The starting design was a helical minibinder of 92 residues, modelled against a polymerase beta nucleotidyltransferase domain-containing protein from Desulfovibrionales.

Target sequence: MSSSIENNTGSREEHLAVICRQFSISIMYAFGSRAKETLSWLRQEIQEMCASQSDLDIGVLPIPGFYPSPREKVELCIRLEDFFQVSRVDLVILPEAPPFLASRVIQGERLYAADEYQADEYDLYVLRRAGDLMPFHRERLRLLFGEDA

Starting binder: MEEFIERIRKEQEKILKEIREAKANLSKLSDREFYKKRYNIIRRLDEAAWDVRQYQEKHGVVTKELLELLPMSYLLGEEAFILKMQFRKLKQ

Structure prediction before any mutation:
Amino acid sequence: MSSSIENNTGSREEHLAVICRQFSISIMYAFGSRAKETLSWLRQEIQEMCASQSDLDIGVLPIPGFYPSPREKVELCIRLEDFFQVSRVDLVILPEAPPFLASRVIQGERLYAADEYQADEYDLYVLRRAGDLMPFHRERLRLLFGEDA
Amino acid sequence: MEEFIERIRKEQEKILKEIREAKANLSKLSDREFYKKRYNIIRRLDEAAWDVRQYQEKHGVVTKELLELLPMSYLLGEEAFILKMQFRKLKQ
């Protein structure tokens, strides 16, 4: 019964955790050029995200069995744009990310994890997969897009 | 099933062409033009991938041709992200 209480006056980290639970997210990362800014804002080390910045790049690993629909992705983006007070969130769903993109995502800043140990294991899985698959990824891109033509 | 696969492949081919055109003209696009074009591409990729997932769940039969559709959509999504990184470097 008491689980409906929201900590809306609490830390930004607590508010983000509520969003992540509502959208069945097990890990969230900020990556790209705004990753450090985003973590600093989340930790309340800065007061505002920069209004003139590019997209905020966010990657998420859903809880197993909870794959978001296109509508749910849009809804999550809107919630995150409102939360971070930024104009655009660019969302990556990690199971959809090939090795290069997935590696970039987990090398950013971890904003939320339901279980830090499992998140650490996930990071290692991504890095191992990227190392094992990088030669094939480069060849596949070359064949698909004809970059060596 | 063949009609479904052909519909998705056709959409993927259109998106690939649009990404190649954007990449070739990257320096000529304004911020507004680029982000509008990219947003359109991302939404279409999301819808196509979702359609494939729903088709696979509903029909229970999986062929090589059907299985190749999602990886192609994901590779195109990665290319759309790389395109954004390239665009941002040009505007620095």

The binder's second helix lay along the target's Tyr67 to Lys73 and reached target Arg88 and Asp90. Its third helix covered a hydrophobic patch around target Pro98, Phe100 and Leu101, and set positive charges against target Asp55, Asp57 and Asp90. All structures and effects came from comparing computed models, with nothing measured.

Each mutant was compared with the reference, the best design up to that point. Residues below belong to the binder unless marked as the target's.

Glutamate in place of Asp46, with lysine in place of Leu75, was predicted to destabilize the complex greatly. Asp46 had formed a salt bridge with target Lys73, and Leu75 had rested on target Pro98. The mutant could not be placed reliably, but a longer acid near target Glu96 or a charge against the proline could have been responsible.

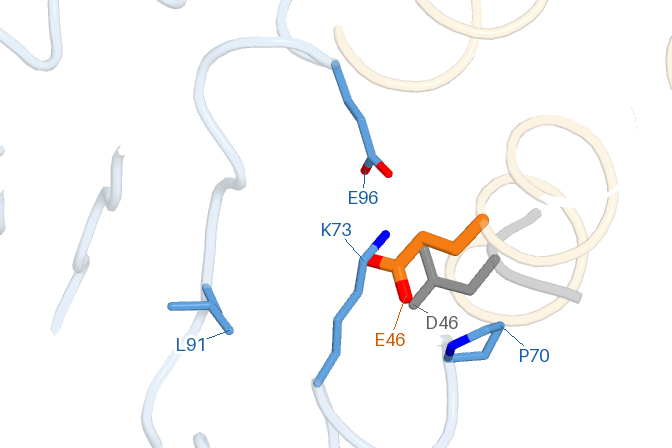
Glutamate (orange) in place of Asp46 (gray), with target Pro70, Lys73 and Glu96 in blue. In every panel, a dashed line is a polar contact in that particular model; the description keeps to bonds found in a majority of the models.

With arginine in place of both Tyr35 and Phe81, the modelled interaction got much weaker, and no dependable binding mode remained. Tyr35 had leaned on target Arg88, which another arginine might repel. Phe81 had met target Phe31 and Leu101, nonpolar partners that offer a charge little in exchange for lost water.

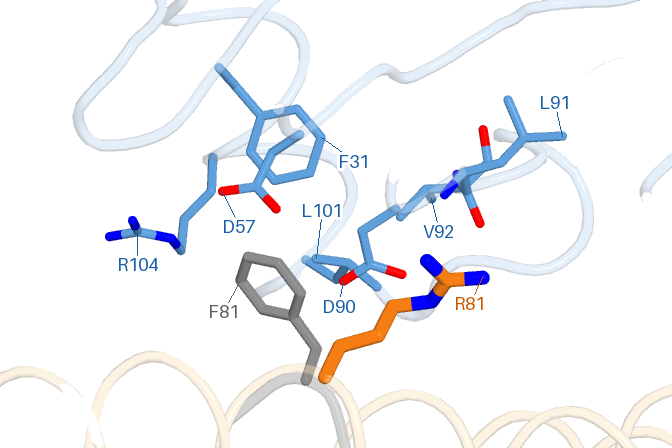
Arginine in place of Phe81, overlaid on the reference pose near target Phe31, Leu101 and Arg104.

Lysine in place of Arg20, tyrosine in place of Arg38 and glutamine in place of Arg88 sharply weakened the modelled interaction, leaving the binder's position uncertain. Arg20 had made no consistent contact, whereas Arg38 and Arg88 had paired with target Asp90 and Asp57, respectively. Neutral replacements cannot form those salt bridges, a plausible reason for the decline.

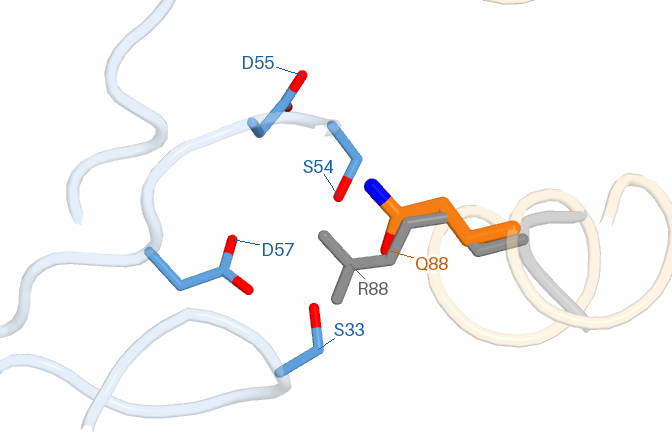
Glutamine in place of Arg88, overlaid on the reference pose near target Ser54, Asp55 and Asp57.

Histidine in place of Tyr35 and isoleucine in place of Ala49 were predicted to stabilize the complex greatly. His35 only grazed target Asp55 and Arg88, while Ile49 packed against target Glu96, where alanine had found no lasting partner. The larger side chain may have filled a gap, although neither mutation was tested alone. This mutant became the reference.

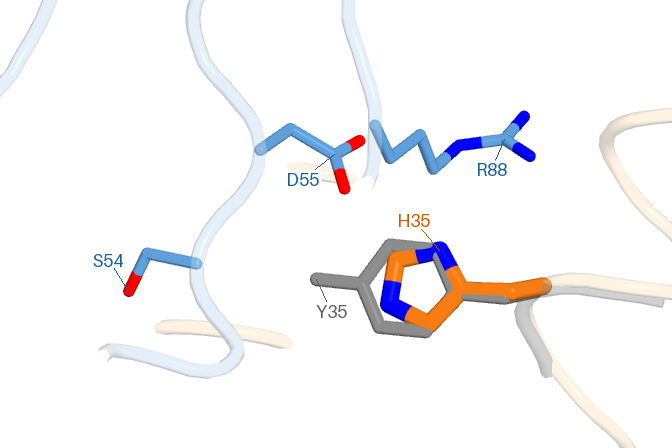
Histidine in place of Tyr35, beside target Ser54, Asp55 and Arg88.

The next mutant carried phenylalanine in place of Arg43, glutamate in place of Asp46 and leucine in place of Trp50, and its modelled interaction was far weaker. The original residues had all touched target Pro70, with Arg43 hydrogen bonding to its backbone and Trp50 extending over target Pro68 and Ser69. No trustworthy arrangement emerged, so poorer coverage of this stretch was only a possible explanation.

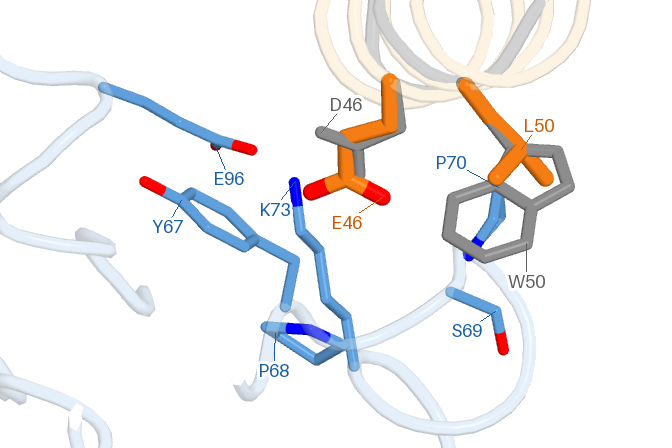
Glutamate in place of Asp46 and leucine in place of Trp50, overlaid on the reference pose near target Pro68, Pro70 and Lys73.

Asparagine in place of Tyr74, histidine in place of Phe81 and leucine in place of Arg88 were predicted to destabilize the complex severely. Tyr74 had covered target Glu96 and Pro98. Its smaller replacement, a more polar ring at 81 and the removal of the charge facing target Asp57 could each have contributed, but the new contacts were too uncertain to tell.

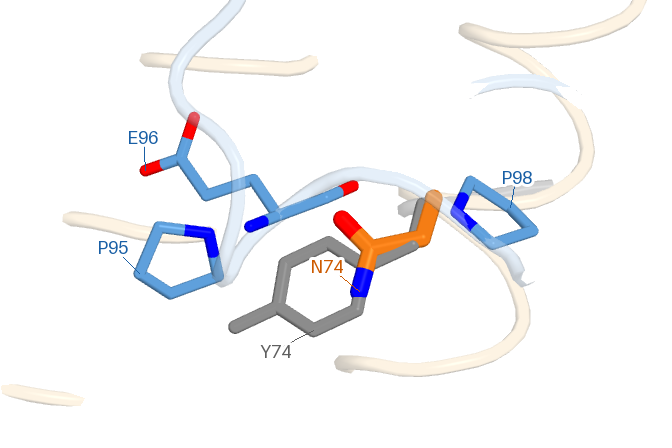
Asparagine in place of Tyr74, overlaid on the reference pose near target Pro95, Glu96 and Pro98.

Putting tryptophan in place of Tyr74, phenylalanine in place of Leu76 and leucine in place of Lys84 made the modelled interaction much weaker, with no settled placement. Leucine could not reproduce the salt bridges from Lys84 to target Asp55, Asp57 and Asp90. The bulkier rings might also have crowded target Pro98 and Phe145, the latter a partner of Leu76.

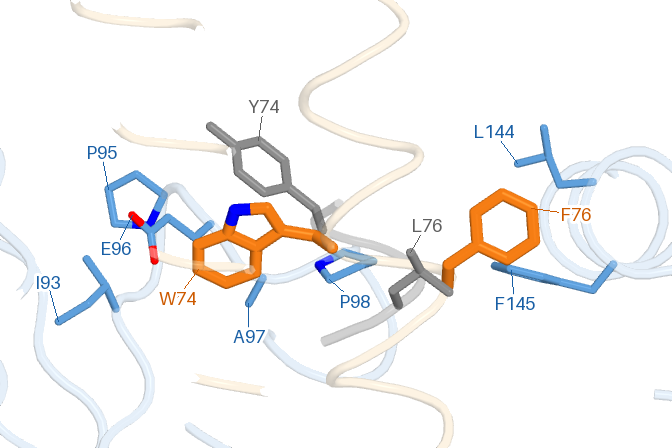
Tryptophan in place of Tyr74 and phenylalanine in place of Leu76, overlaid on the reference pose near target Glu96, Pro98 and Phe145.

With glutamate in place of Pro71 and phenylalanine in place of Tyr74, the modelled interaction got stronger, and both mutations were carried forward. Position 71 still only brushed target Arg140, and the ring at 74 stayed against target Glu96 and Pro98 without its hydroxyl. These unchanged contacts did not explain the gain.

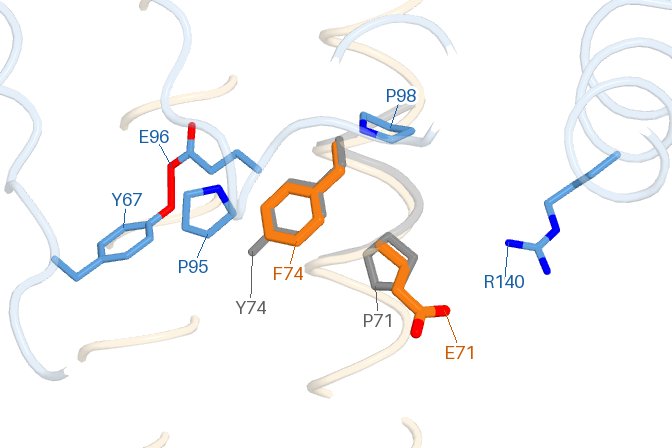
Phenylalanine in place of Tyr74 and glutamate in place of Pro71, with target Glu96, Pro98 and Arg140.

Glutamate in place of Asp31, tyrosine in place of His35 and tyrosine in place of Arg43 were together predicted to stabilize the complex, giving a new reference. Tyr43 lay across target Pro70 and Val74, whereas arginine in the preceding reference had packed only on the valine. A broad ring may suit that nonpolar surface, though its share was not isolated. The restored Tyr35 kept contact with target Arg88, Glu31 remained peripheral, and target Tyr67 lost its packing with Ile49 and its hydrogen bond with Arg53.

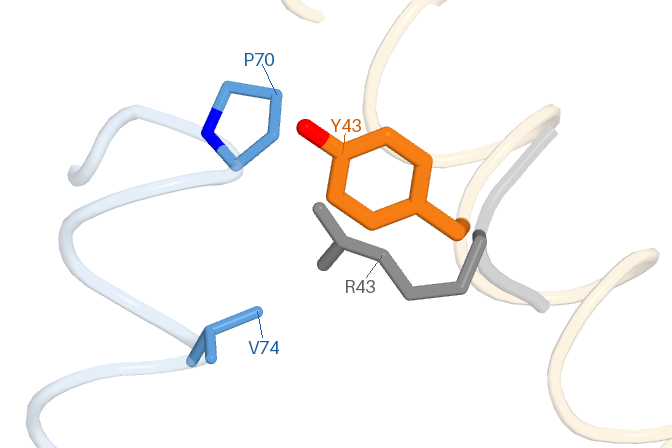
Tyrosine in place of Arg43, beside target Pro70 and Val74.

Threonine in place of Ile49, paired with asparagine in place of Phe74, left the modelled interaction far weaker and the binding mode unresolved. Both original side chains had pressed against target Glu96, and Phe74 also against target Pro98. Smaller polar groups probably supplied too little packing surface there.

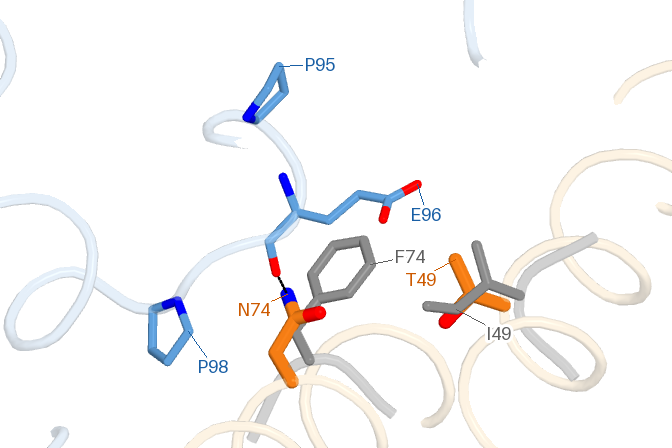
Asparagine in place of Phe74 and threonine in place of Ile49, overlaid on the reference pose near target Glu96 and Pro98.

For tryptophan in place of Arg53 and asparagine in place of Leu75, the prediction was a strongly destabilized complex. Arg53 had touched target Tyr67 and formed a salt bridge with target Glu96, while Leu75 had nestled among target Pro98, His137, Arg140 and Leu141. Neither replacement held a consistent contact. The binder shifted, and Leu16 and Arg20 lost their hold around target Phe145, suggesting that one or both mutated sites had helped position it.

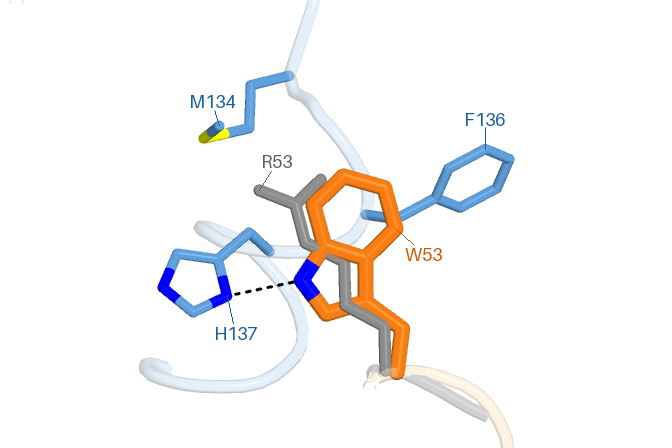
Tryptophan in place of Arg53, with the reference binder overlaid on the mutant's pose near target Met134, Phe136 and His137.

Leucine in place of both Arg20 and Phe81 greatly weakened the modelled interaction. Arg20 had by now been hydrogen bonding to the backbone of target Leu144 and resting on target Phe145, and Leu20 did neither. Leu81 retained target Leu101 but not target Phe31 or Arg104, presumably for lack of the ring's reach. Elsewhere, Tyr35 gained contact with target Asp55, but Glu78 lost hydrogen bonds to target Phe100 and His137.

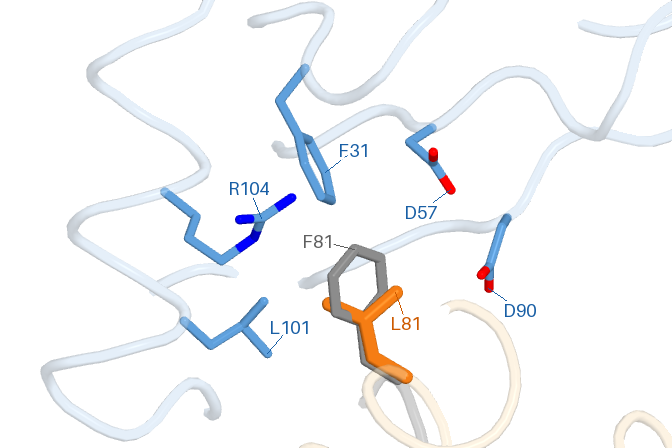
Leucine in place of Phe81, with target Phe31, Leu101 and Arg104.

Lysine in place of Arg20 and phenylalanine in place of Tyr43 left the modelled interaction essentially unchanged, so the reference stayed. Lys20 kept target Phe145 but lost the backbone hydrogen bond, and Phe43 kept target Pro70 but lost target Val74. These similar side chains apparently preserved enough of the packing.

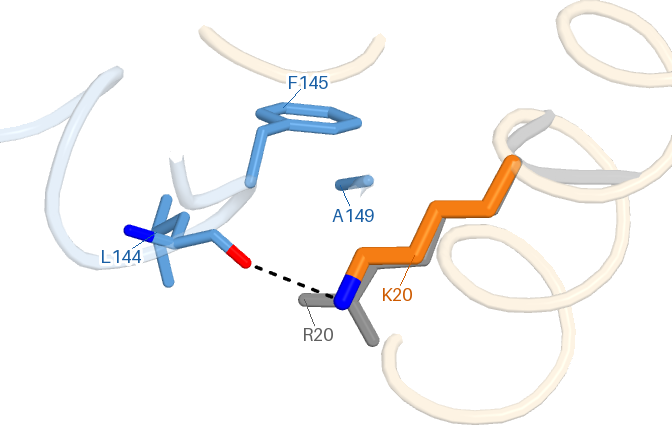
Lysine in place of Arg20, beside target Leu144 and Phe145.

With methionine in place of Tyr43 and tyrosine in place of Phe81, predicted stability was about the same, and neither mutation was kept. Met43 held target Val74, and Tyr81 still lay against target Phe31 and Leu101. Their contacts with target Pro70 and Arg104, respectively, lapsed, as did that of Leu75 with target His137, but nonpolar bulk at 43 and a ring at 81 seemed sufficient.

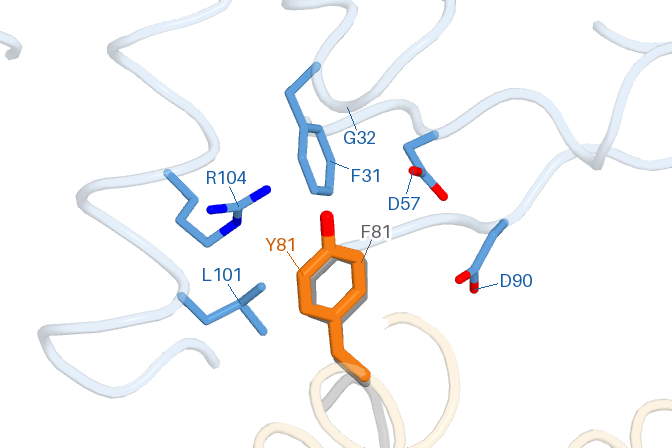
Tyrosine in place of Phe81, with target Phe31, Leu101 and Arg104.

Methionine in place of Leu16, valine in place of Ile49 and alanine in place of Glu78 were predicted to destabilize the complex. Met16 kept target Phe145, while Val49 touched target Tyr67 instead of target Glu96. Alanine could not make the hydrogen bonds from Glu78 to target His137 and the backbone of target Phe100 and Leu101, and Phe74, Leu75 and Met85 each lost some packing. Losing that polar anchor was a likely, though unisolated, cause.

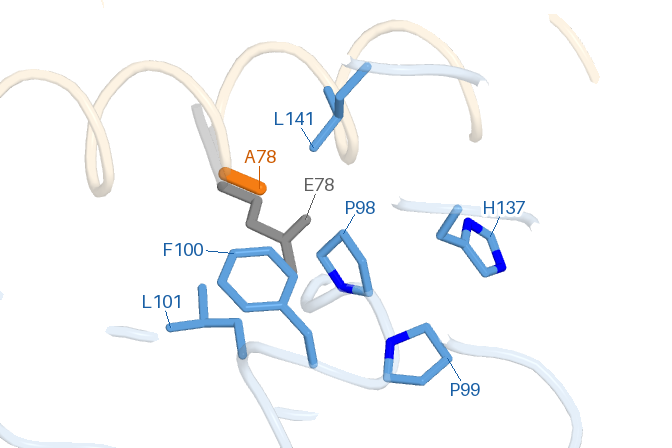
Alanine in place of Glu78, with target Pro98, Phe100, Leu101 and His137.

The best design overall was therefore the reference carrying Glu31, Tyr43, Ile49, Glu71 and Phe74, with Tyr35 restored. Its modelled interaction was far stronger than that of the start.

Final binder: MEEFIERIRKEQEKILKEIREAKANLSKLSEREFYKKRYNIIYRLDEAIWDVRQYQEKHGVVTKELLELLEMSFLLGEEAFILKMQFRKLKQ

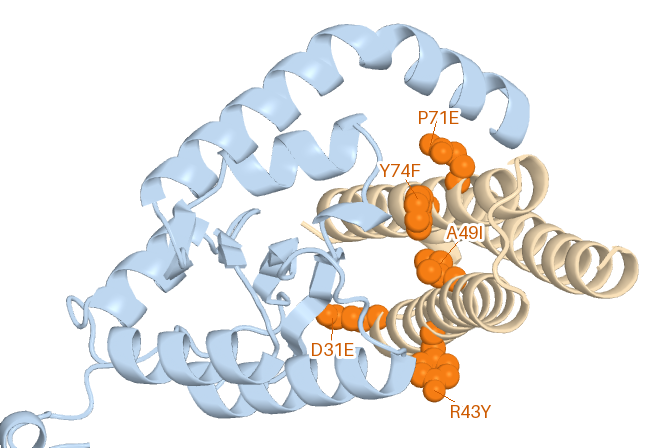
The final complex, with the target pale blue, the binder pale orange and side chains that differ from the start as orange spheres.

Against this target, the predictions favored a hydrophobic centre on the third helix: phenylalanine at 74 and leucine at 75 around target Pro98, and phenylalanine or tyrosine at 81 against target Phe31 and Leu101. Beside it, Glu78 supplied hydrogen bonds to the target backbone, while Arg38, Lys84 and Arg88 matched the target's cluster of aspartates. On the second helix, the favored designs had an aromatic residue or methionine at 43, Asp46 facing target Lys73, Trp50 over target Pro70, and Ile49 and Arg53 against target Glu96. Leu16 and a long basic side chain at 20 met target Phe145.

Because mutations always came in groups, these preferences remained inferences. Taken together, the predictions favored avoiding small polar or charged replacements at the hydrophobic positions, keeping the positive charges opposite the aspartates, and leaving the acids at 46 and 78 at their original lengths.